User: The target is the Flp pilus assembly protein TadD from Parvularcula, possibly just one domain of it: MRLPFLVAAVLSPLVGSASADQSDPALGPLFEALAAPEGNAASVQSQIEDIWYRAPETGVGILFGRAIGAMNDGDTDLALVLIGHVNGLAPSFAEAWVLKGHALSRLGDNGAAALAYDQALSLEPRHYVAIARLGDLAVEAGDKRAGLDRYHDALLLNPHLDAVRERADRLRDETRAQEI

The starting nanobody is: QVQLVESGGGSVQAGGSLRLSCAASGYDVTTYLDGWFRQAPGKEREGVAALNSSGGIIYYADSVKGRFTVSLDNAKNTVYLQMNSLKPEDTALYYCAAGDPQHALYFLILLFDYWGQGTQVTVSA

Predicted complex (target, then binder):
Amino acid sequence: MRLPFLVAAVLSPLVGSASADQSDPALGPLFEALAAPEGNAASVQSQIEDIWYRAPETGVGILFGRAIGAMNDGDTDLALVLIGHVNGLAPSFAEAWVLKGHALSRLGDNGAAALAYDQALSLEPRHYVAIARLGDLAVEAGDKRAGLDRYHDALLLNPHLDAVRERADRLRDETRAQEI
Amino acid sequence: QVQLVESGGGSVQAGGSLRLSCAASGYDVTTYLDGWFRQAPGKEREGVAALNSSGGIIYYADSVKGRFTVSLDNAKNTVYLQMNSLKPEDTALYYCAAGDPQHALYFLILLFDYWGQGTQVTVSA
Repeated sequence: MRLPFLVAAVLSPLVGSASADQSDPALGPLFEALAAPEGNAASVQSQIEDIWYRAPETGVGILFGRAIGAMNDGDTDLALVLIGHVNGLAPSFAEAWVLKGHALSRLGDNGAAALAYDQALSLEPRHYVAIARLGDLAVEAGDKRAGLDRYHDALLLNPHLDAVRERADRLRDETRAQEI
Repeated sequence: QVQLVESGGGSVQAGGSLRLSCAASGYDVTTYLDGWFRQAPGKEREGVAALNSSGGIIYYADSVKGRFTVSLDNAKNTVYLQMNSLKPEDTALYYCAAGDPQHALYFLILLFDYWGQGTQVTVSA
């Protein structure tokens, strides 16, 4: 009986702990499955998002959880302070940059929100939520073509984003009606 | 196409219970992010409870933990909010909401694309 309780704490698998955040190699096969026309999209999305939300270490995870709590409580200013600490401690944690984009957008600072989403995409180019949000921000700024391009990119990664498709279709119809 | 219709609101004395229902059409409640929000007079709309696209519970506001329960009924395509031990502070307009399928540890208003019209809950002291 060597390490019977380490089985509960460590082992393992086959390898040590899974990688945290967007660098986890399990994401590749999950995105392949997500793009398939059939299959269990909800389960695949849940697994991708579980990986995205894993902070790279425990202390960062606690601060990130508190920032999420502040956002959910409507205290966006407190959330931004906490997110700033997370970004400082773990600048490669893409999901914290996404949360910053959400917070800044909620405050109406769309320019800063776009920069935060861009930082997230430099770390996780497959972040279909951030891509779709950049599309929304582009449309709000009057750039319908950039918005459509962003929505299309998000839908290539995740074809199950029905609300994004709906926004894209409406925007495309508005553009076509104005041409002739 | 997606429509959300809340019901079950009303007036109740403190300590009472209400059950809110959100009848959904145009989507399957087990494949979308489903949530309950509320807005008290003079306050921002805040998150109350949410289910992820797999039907797992992802969020309860601290102010409602242990008193409110979110659930769903596949057969009726309906999301419920059971509210027990109601307090005057729970007085608000309650909205149900749905968003594109995703699992989120954070329950944010901008992740929800579809909203009901709201149902009023009034809790008197």

How does it sit?

Model: All structures and binding outcomes here are computed, not measured. Numbering runs sequentially along each chain.

The binder meets a mostly helical surface through CDR3. Its Tyr106 lies against target Tyr53, Phe64 and Ile68 and hydrogen-bonds to Glu95, while its Asp100, Asp113 and Tyr114 engage the target's Leu161 to Arg167 stretch. Each step mutates the binder and is judged against the working design, the best so far.

User: Step 1 is Q102E with Y114H. Gln102 grazes target Gln45, Glu49 and Val129; Tyr114 rests on Ala163 and hydrogen-bonds to Glu166. Does complementarity improve?

Model: No, predicted binding worsens sharply, and no reliable pose emerges. An acid near target Glu49 may be repelled, or histidine may miss the tyrosine's hydrogen bond.

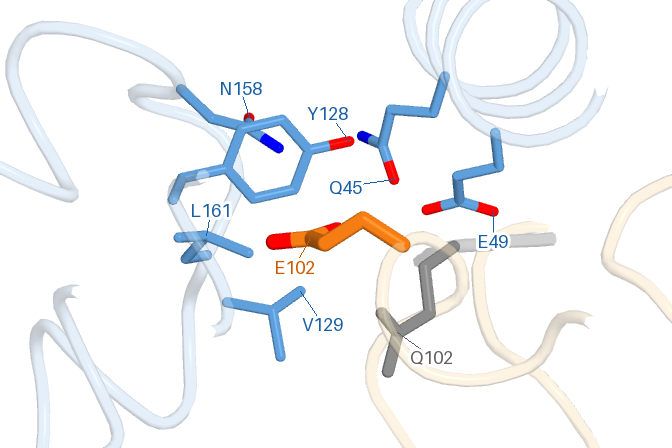
Q102E overlaid on the earlier pose near target Gln45, Glu49 and Val129, with old side chain gray, new orange and target blue. Each close-up shows one of several predicted models, with close polar atoms joined by dashes; some don't hold up in repeat predictions, and the text doesn't count them.

User: Step 2 pairs S53G with A104G. Ser53 has no steady partner, and Ala104 brushes target Glu49 and Tyr53. Is the complex stronger or weaker?

Model: Weaker, in the prediction. The pose is uncertain; two glycines might leave the loops too flexible.

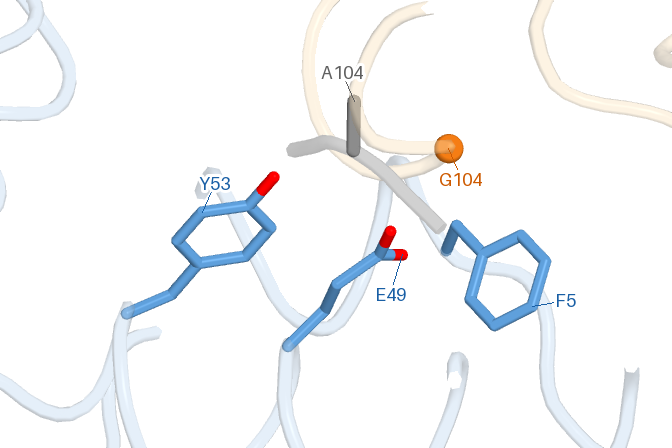
A104G beside target Glu49 and Tyr53.

User: Step 3 brings L108I and L110E. Leu108 touches target Met71, Leu99 and His102; Leu110 touches His102 and Arg133. Any benefit?

Model: Yes, a predicted benefit, and both are carried forward. Both new residues touch target His102, and Glu110 forms a salt bridge with Arg106, which framework Glu44 gives up. An acid plausibly suits this basic patch, though either mutation could contribute.

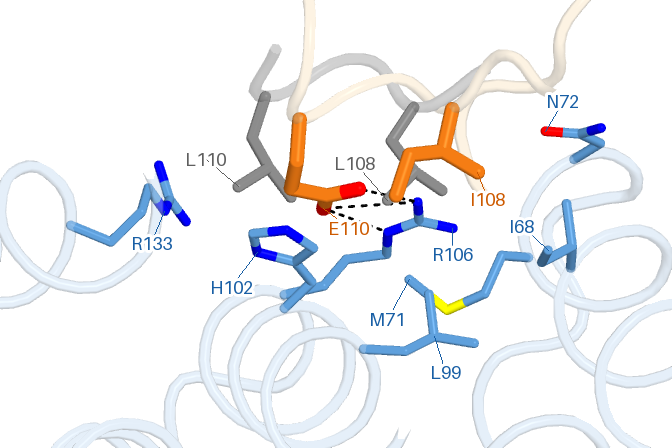
L108I and L110E near target Met71, His102, Arg106 and Arg133.

User: Step 4 is E110Q, at the residue bridging to target Arg106. True or false: affinity rises.

Model: False; predicted affinity falls steeply. Gln110 still touches target His102, but the salt bridge is gone. The shapes are nearly identical, so charge is probably what matters.

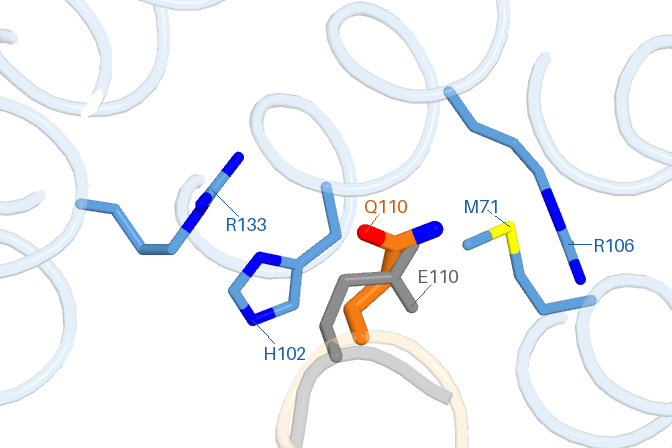
E110Q with target His102, Arg106 and Arg133.

User: Step 5 combines I108Y and Y114L. Ile108 sits against target His102, and Tyr114 contacts Ala163 and Glu166. The consequence?

Model: Decline, predicted to be large, with no trustworthy pose. Tyrosine may crowd position 108, and leucine cannot hydrogen-bond to target Glu166.

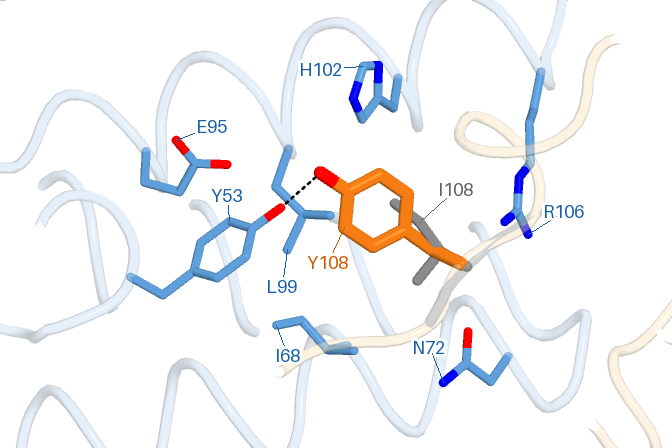
I108Y among target Ile68, Leu99 and His102.

User: Step 6 is A104L with Y114R. Ala104 now lacks a steady contact, while Tyr114 still bonds to target Glu166. Is the fit better?

Model: No, modelled binding is much worse, and the placement is unclear. Arginine could in principle pair with target Glu166, but this double mutant shows no advantage from it.

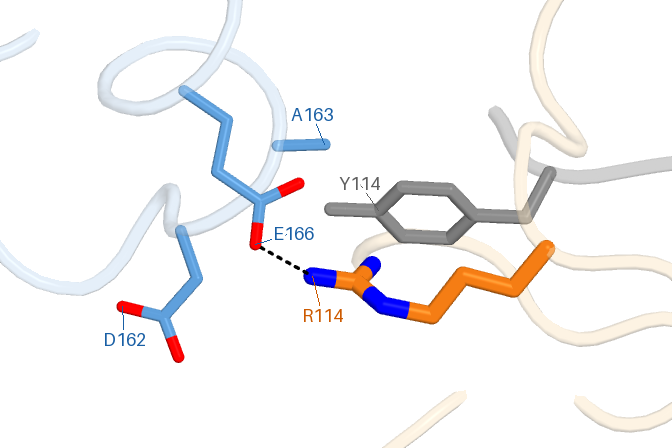
Y114R near target Asp162, Ala163 and Glu166.

User: Step 7 is D113K. Asp113 touches target Ala163 and forms a salt bridge with Arg167. Does that strengthen or weaken the complex?

Model: It is predicted to weaken it greatly. No dependable pose results, but lysine facing target Arg167 would likely turn attraction into repulsion.

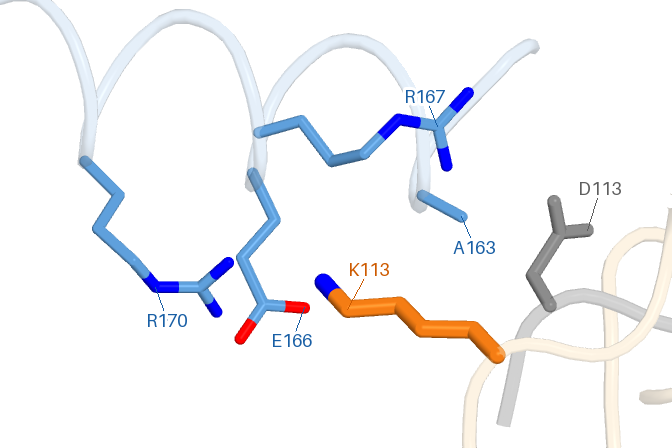
D113K near target Ala163 and Arg167.

User: Step 8 joins D100N and Y114V. Asp100 touches target Leu161 and bonds to the backbone of Asp162, close to its like charge; Tyr114 holds Glu166. Does binding gain anything?

Model: No, the pair is a predicted liability. Asn100 keeps target Leu161 and bonds to Gln45 instead, while Val114 hardly reaches Ala163. Losing both original hydrogen bonds may outweigh any relief from repulsion.

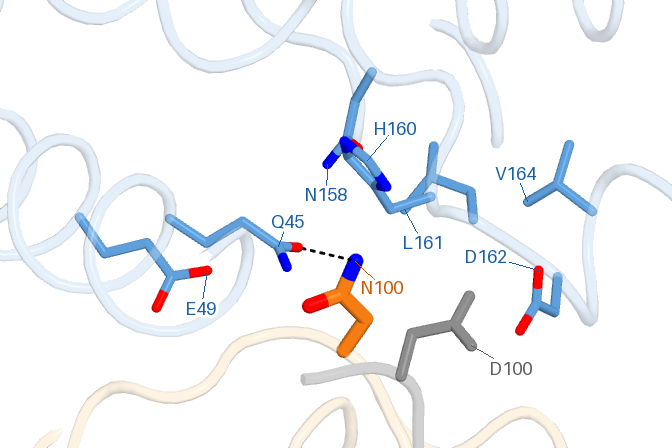
D100N with target Gln45, Leu161 and Asp162.

User: Step 9 is D113Q, again at the partner of target Arg167. True or false: this boosts affinity.

Model: False; expected affinity drops. Gln113 lies against target Arg167 without a salt bridge. A neutral residue costs less than lysine did, which fits a preference for negative charge.

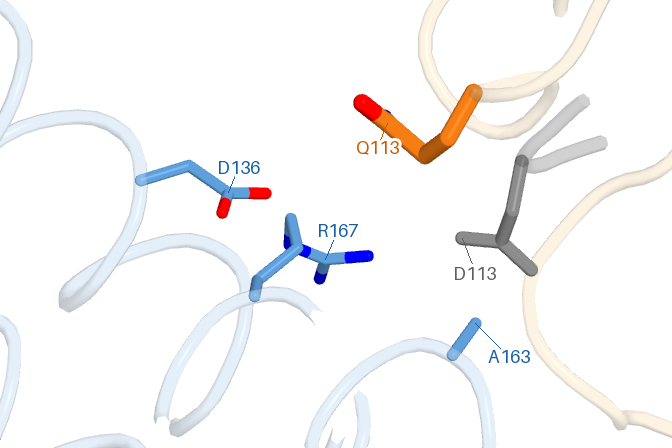
D113Q beside target Ala163 and Arg167.

User: Step 10 is F107M. In the working design, Phe107 only skims target Asn72. A verdict on the effect?

Model: Improvement, as predicted, so Met107 stays. It packs against target Asn72, perhaps because a flexible chain settles there more easily than a ring. Binder Glu110 also gains contact with target Arg133, while binder Leu105 leaves Tyr53.

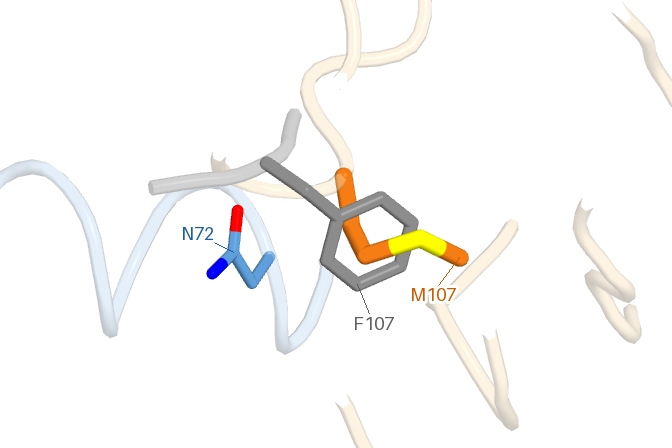
F107M next to target Asn72.

User: Step 11 is L105G with E110D. Leu105 has no lasting contact; Glu110 touches target His102 and Arg133 and pairs with Arg106. Does complementarity improve?

Model: No, computed binding worsens. Asp110 keeps the salt bridge, and its backbone bonds to target Arg133, but it no longer packs there. Its shorter reach or a looser loop at Gly105 could be responsible.

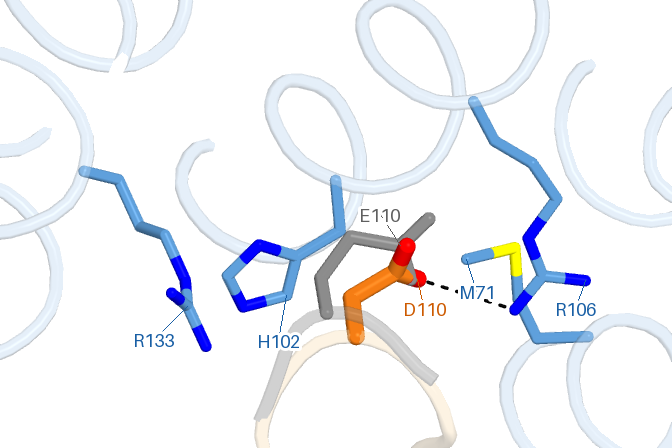
E110D with target His102, Arg106 and Arg133.

User: Step 12 is H103Y. His103 currently leans on target Val129. Stronger or weaker?

Model: Much weaker, by prediction. Tyr103 makes only glancing contact with target Glu49 and Val129, suggesting that the larger ring fits poorly.

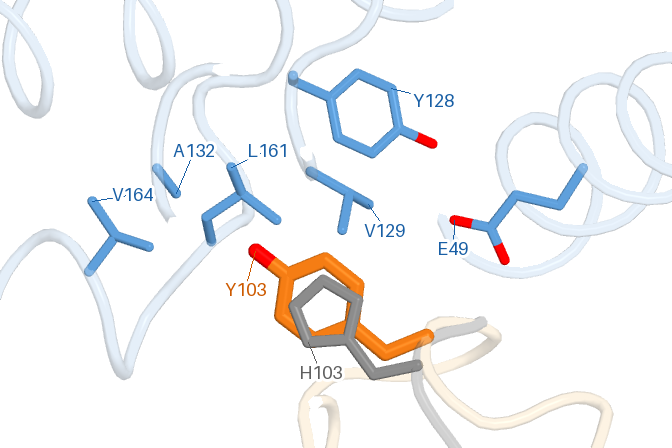
H103Y near target Glu49 and Val129.

User: Step 13 is D113E, lengthening the acid that meets target Ala163 and Arg167. Any benefit?

Model: None; it is a large predicted liability. Glu113 retains both contacts, although binder Tyr32 loses its hydrogen bond to target Asp162. Length may matter, but the contacts do not explain so big a drop.

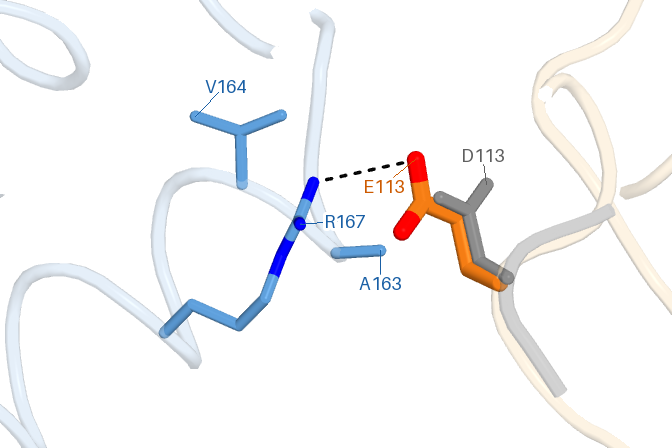
D113E beside target Ala163 and Arg167.

User: Step 14 couples D113E with I109V. Asp113 pairs with target Arg167, and Ile109 just brushes Arg106. True or false: affinity goes up.

Model: False; modelled affinity goes down, though less than with D113E alone. Glu113 bridges to both target Arg167 and Arg170, and Val109 remains marginal. An extra salt bridge does not guarantee a better design.

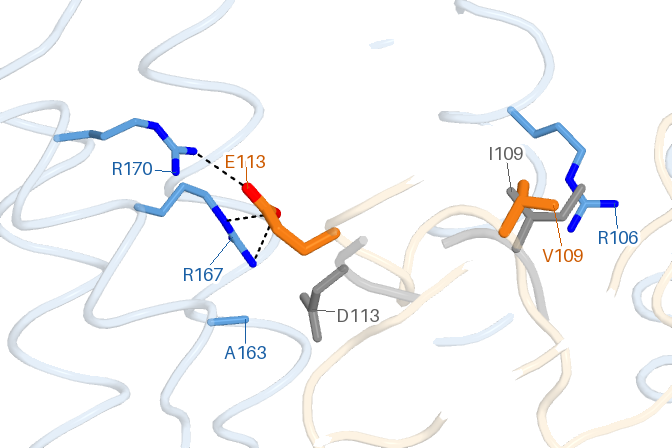
D113E and I109V with target Arg106, Arg167 and Arg170.

User: Step 15 is Y59W with I109M. Tyr59 rests on target Asn72, and Ile109 grazes Arg106. The binding consequence?

Model: None, or nearly none, is predicted, so the working design stands. Trp59 keeps target Asn72 and Met109 packs against Arg106. The extra bulk seems tolerated without helping.

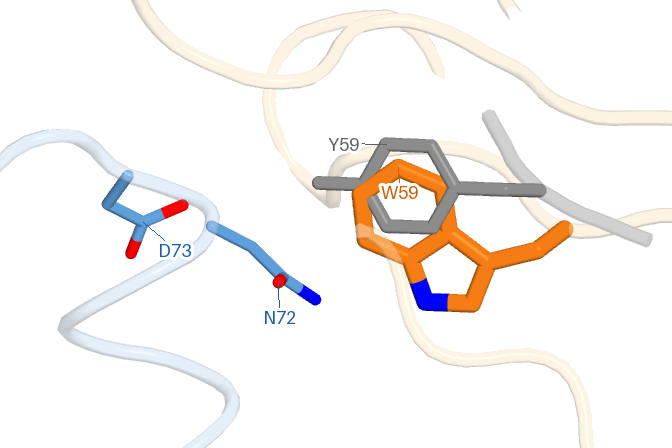
Y59W near target Asn72 and Asp73.

User: Step 16 is E110N, replacing the acid that contacts target His102, Arg106 and Arg133. Does the interface fit better?

Model: No, predicted binding is far poorer, with no settled pose. As with glutamine, the missing charge is the likely cause.

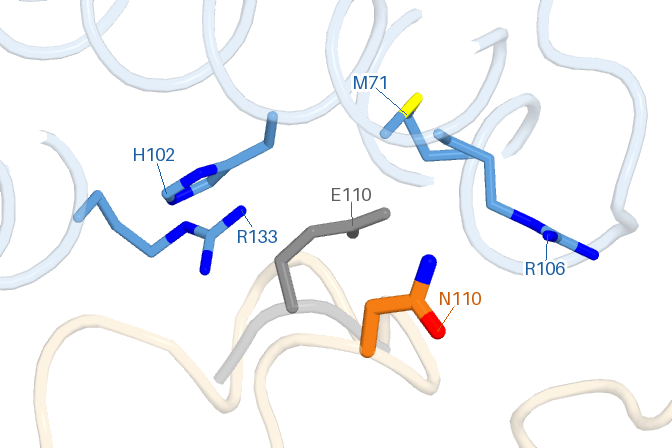
E110N near target His102, Arg106 and Arg133.

User: Step 17 makes N52S and G55R in CDR2, where neither old residue has a steady target contact. Does the complex strengthen or weaken?

Model: It strengthens greatly in the prediction, and both mutations are kept. Arg55 packs against target Ala42 and Gln45, hydrogen-bonds to Ser46 and forms a salt bridge with Glu49. Binder His103 also gains a bond to target Asp50, though binder Tyr59 leaves Asn72. Ser52 has no steady contact, so arginine's new foothold is the likelier cause, but neither mutation is tested alone.

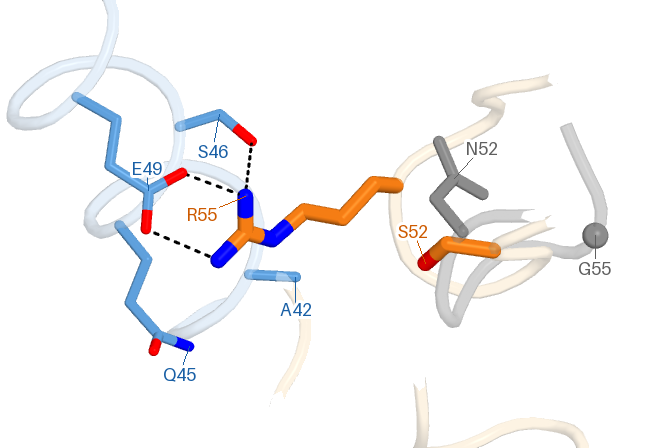
G55R and N52S, with the old binder overlaid on the new pose, near target Ala42, Gln45, Ser46 and Glu49.

User: Step 18 is G99K with P101T. Gly99 has no regular partner, and Pro101 lightly touches target Glu49. Any benefit?

Model: No, a predicted liability. Lys99 finds no steady partner, and Thr101 only skims target residues including Gln45 and Val129. The pose shifts, and binder Arg55 loses target Ala42. Glycine and proline may help set the loop's shape.

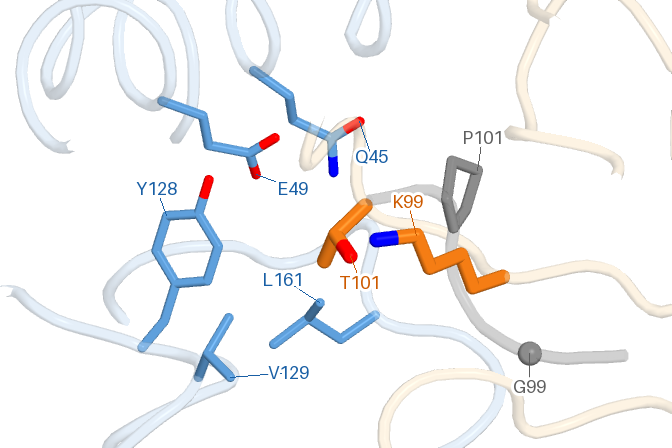
P101T and G99K near target Gln45, Glu49, Val129 and Leu161.

User: Which design comes out best?

Model: The one from step 17, carrying N52S, G55R, F107M, L108I and L110E. It is predicted to bind far better than the start, with a confidently modelled interface: QVQLVESGGGSVQAGGSLRLSCAASGYDVTTYLDGWFRQAPGKEREGVAALSSSRGIIYYADSVKGRFTVSLDNAKNTVYLQMNSLKPEDTALYYCAAGDPQHALYMIIELFDYWGQGTQVTVSA

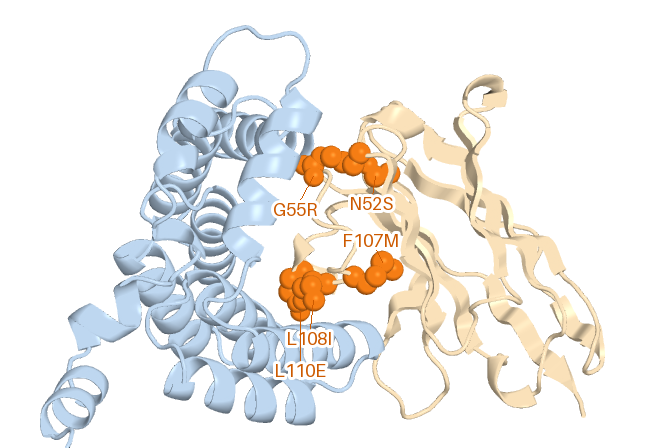
The whole final complex, target pale blue and binder pale orange, with side chains that differ from the start as orange spheres.

User: So what does this target want from a binder?

Model: The predictions favor charges matched to separate patches: binder Glu110 at target Arg106, binder Asp113 at target Arg167 and, probably, binder Arg55 at target Glu49.

Between these, they favor flexible Met107 against target Asn72 and the compact His103 ring near target Glu49 and Asp50. The binder's Ile108 supplies nonpolar packing on target Met71 and His102, as does its never-mutated Tyr106 on Tyr53, Ile68 and Leu99. Binder Asp100 bonds to the target backbone from Asp162 to Val164, and binder Tyr114 to target Glu166. Every variant replacing either fares worse, though always alongside another mutation.

The predictions argue against neutralizing binder position 110, against neutralizing, reversing or lengthening the acid at 113, and against tyrosine at 103. More tentatively, they discourage adding glycines to CDR3 or disturbing its Gly99 and Pro101.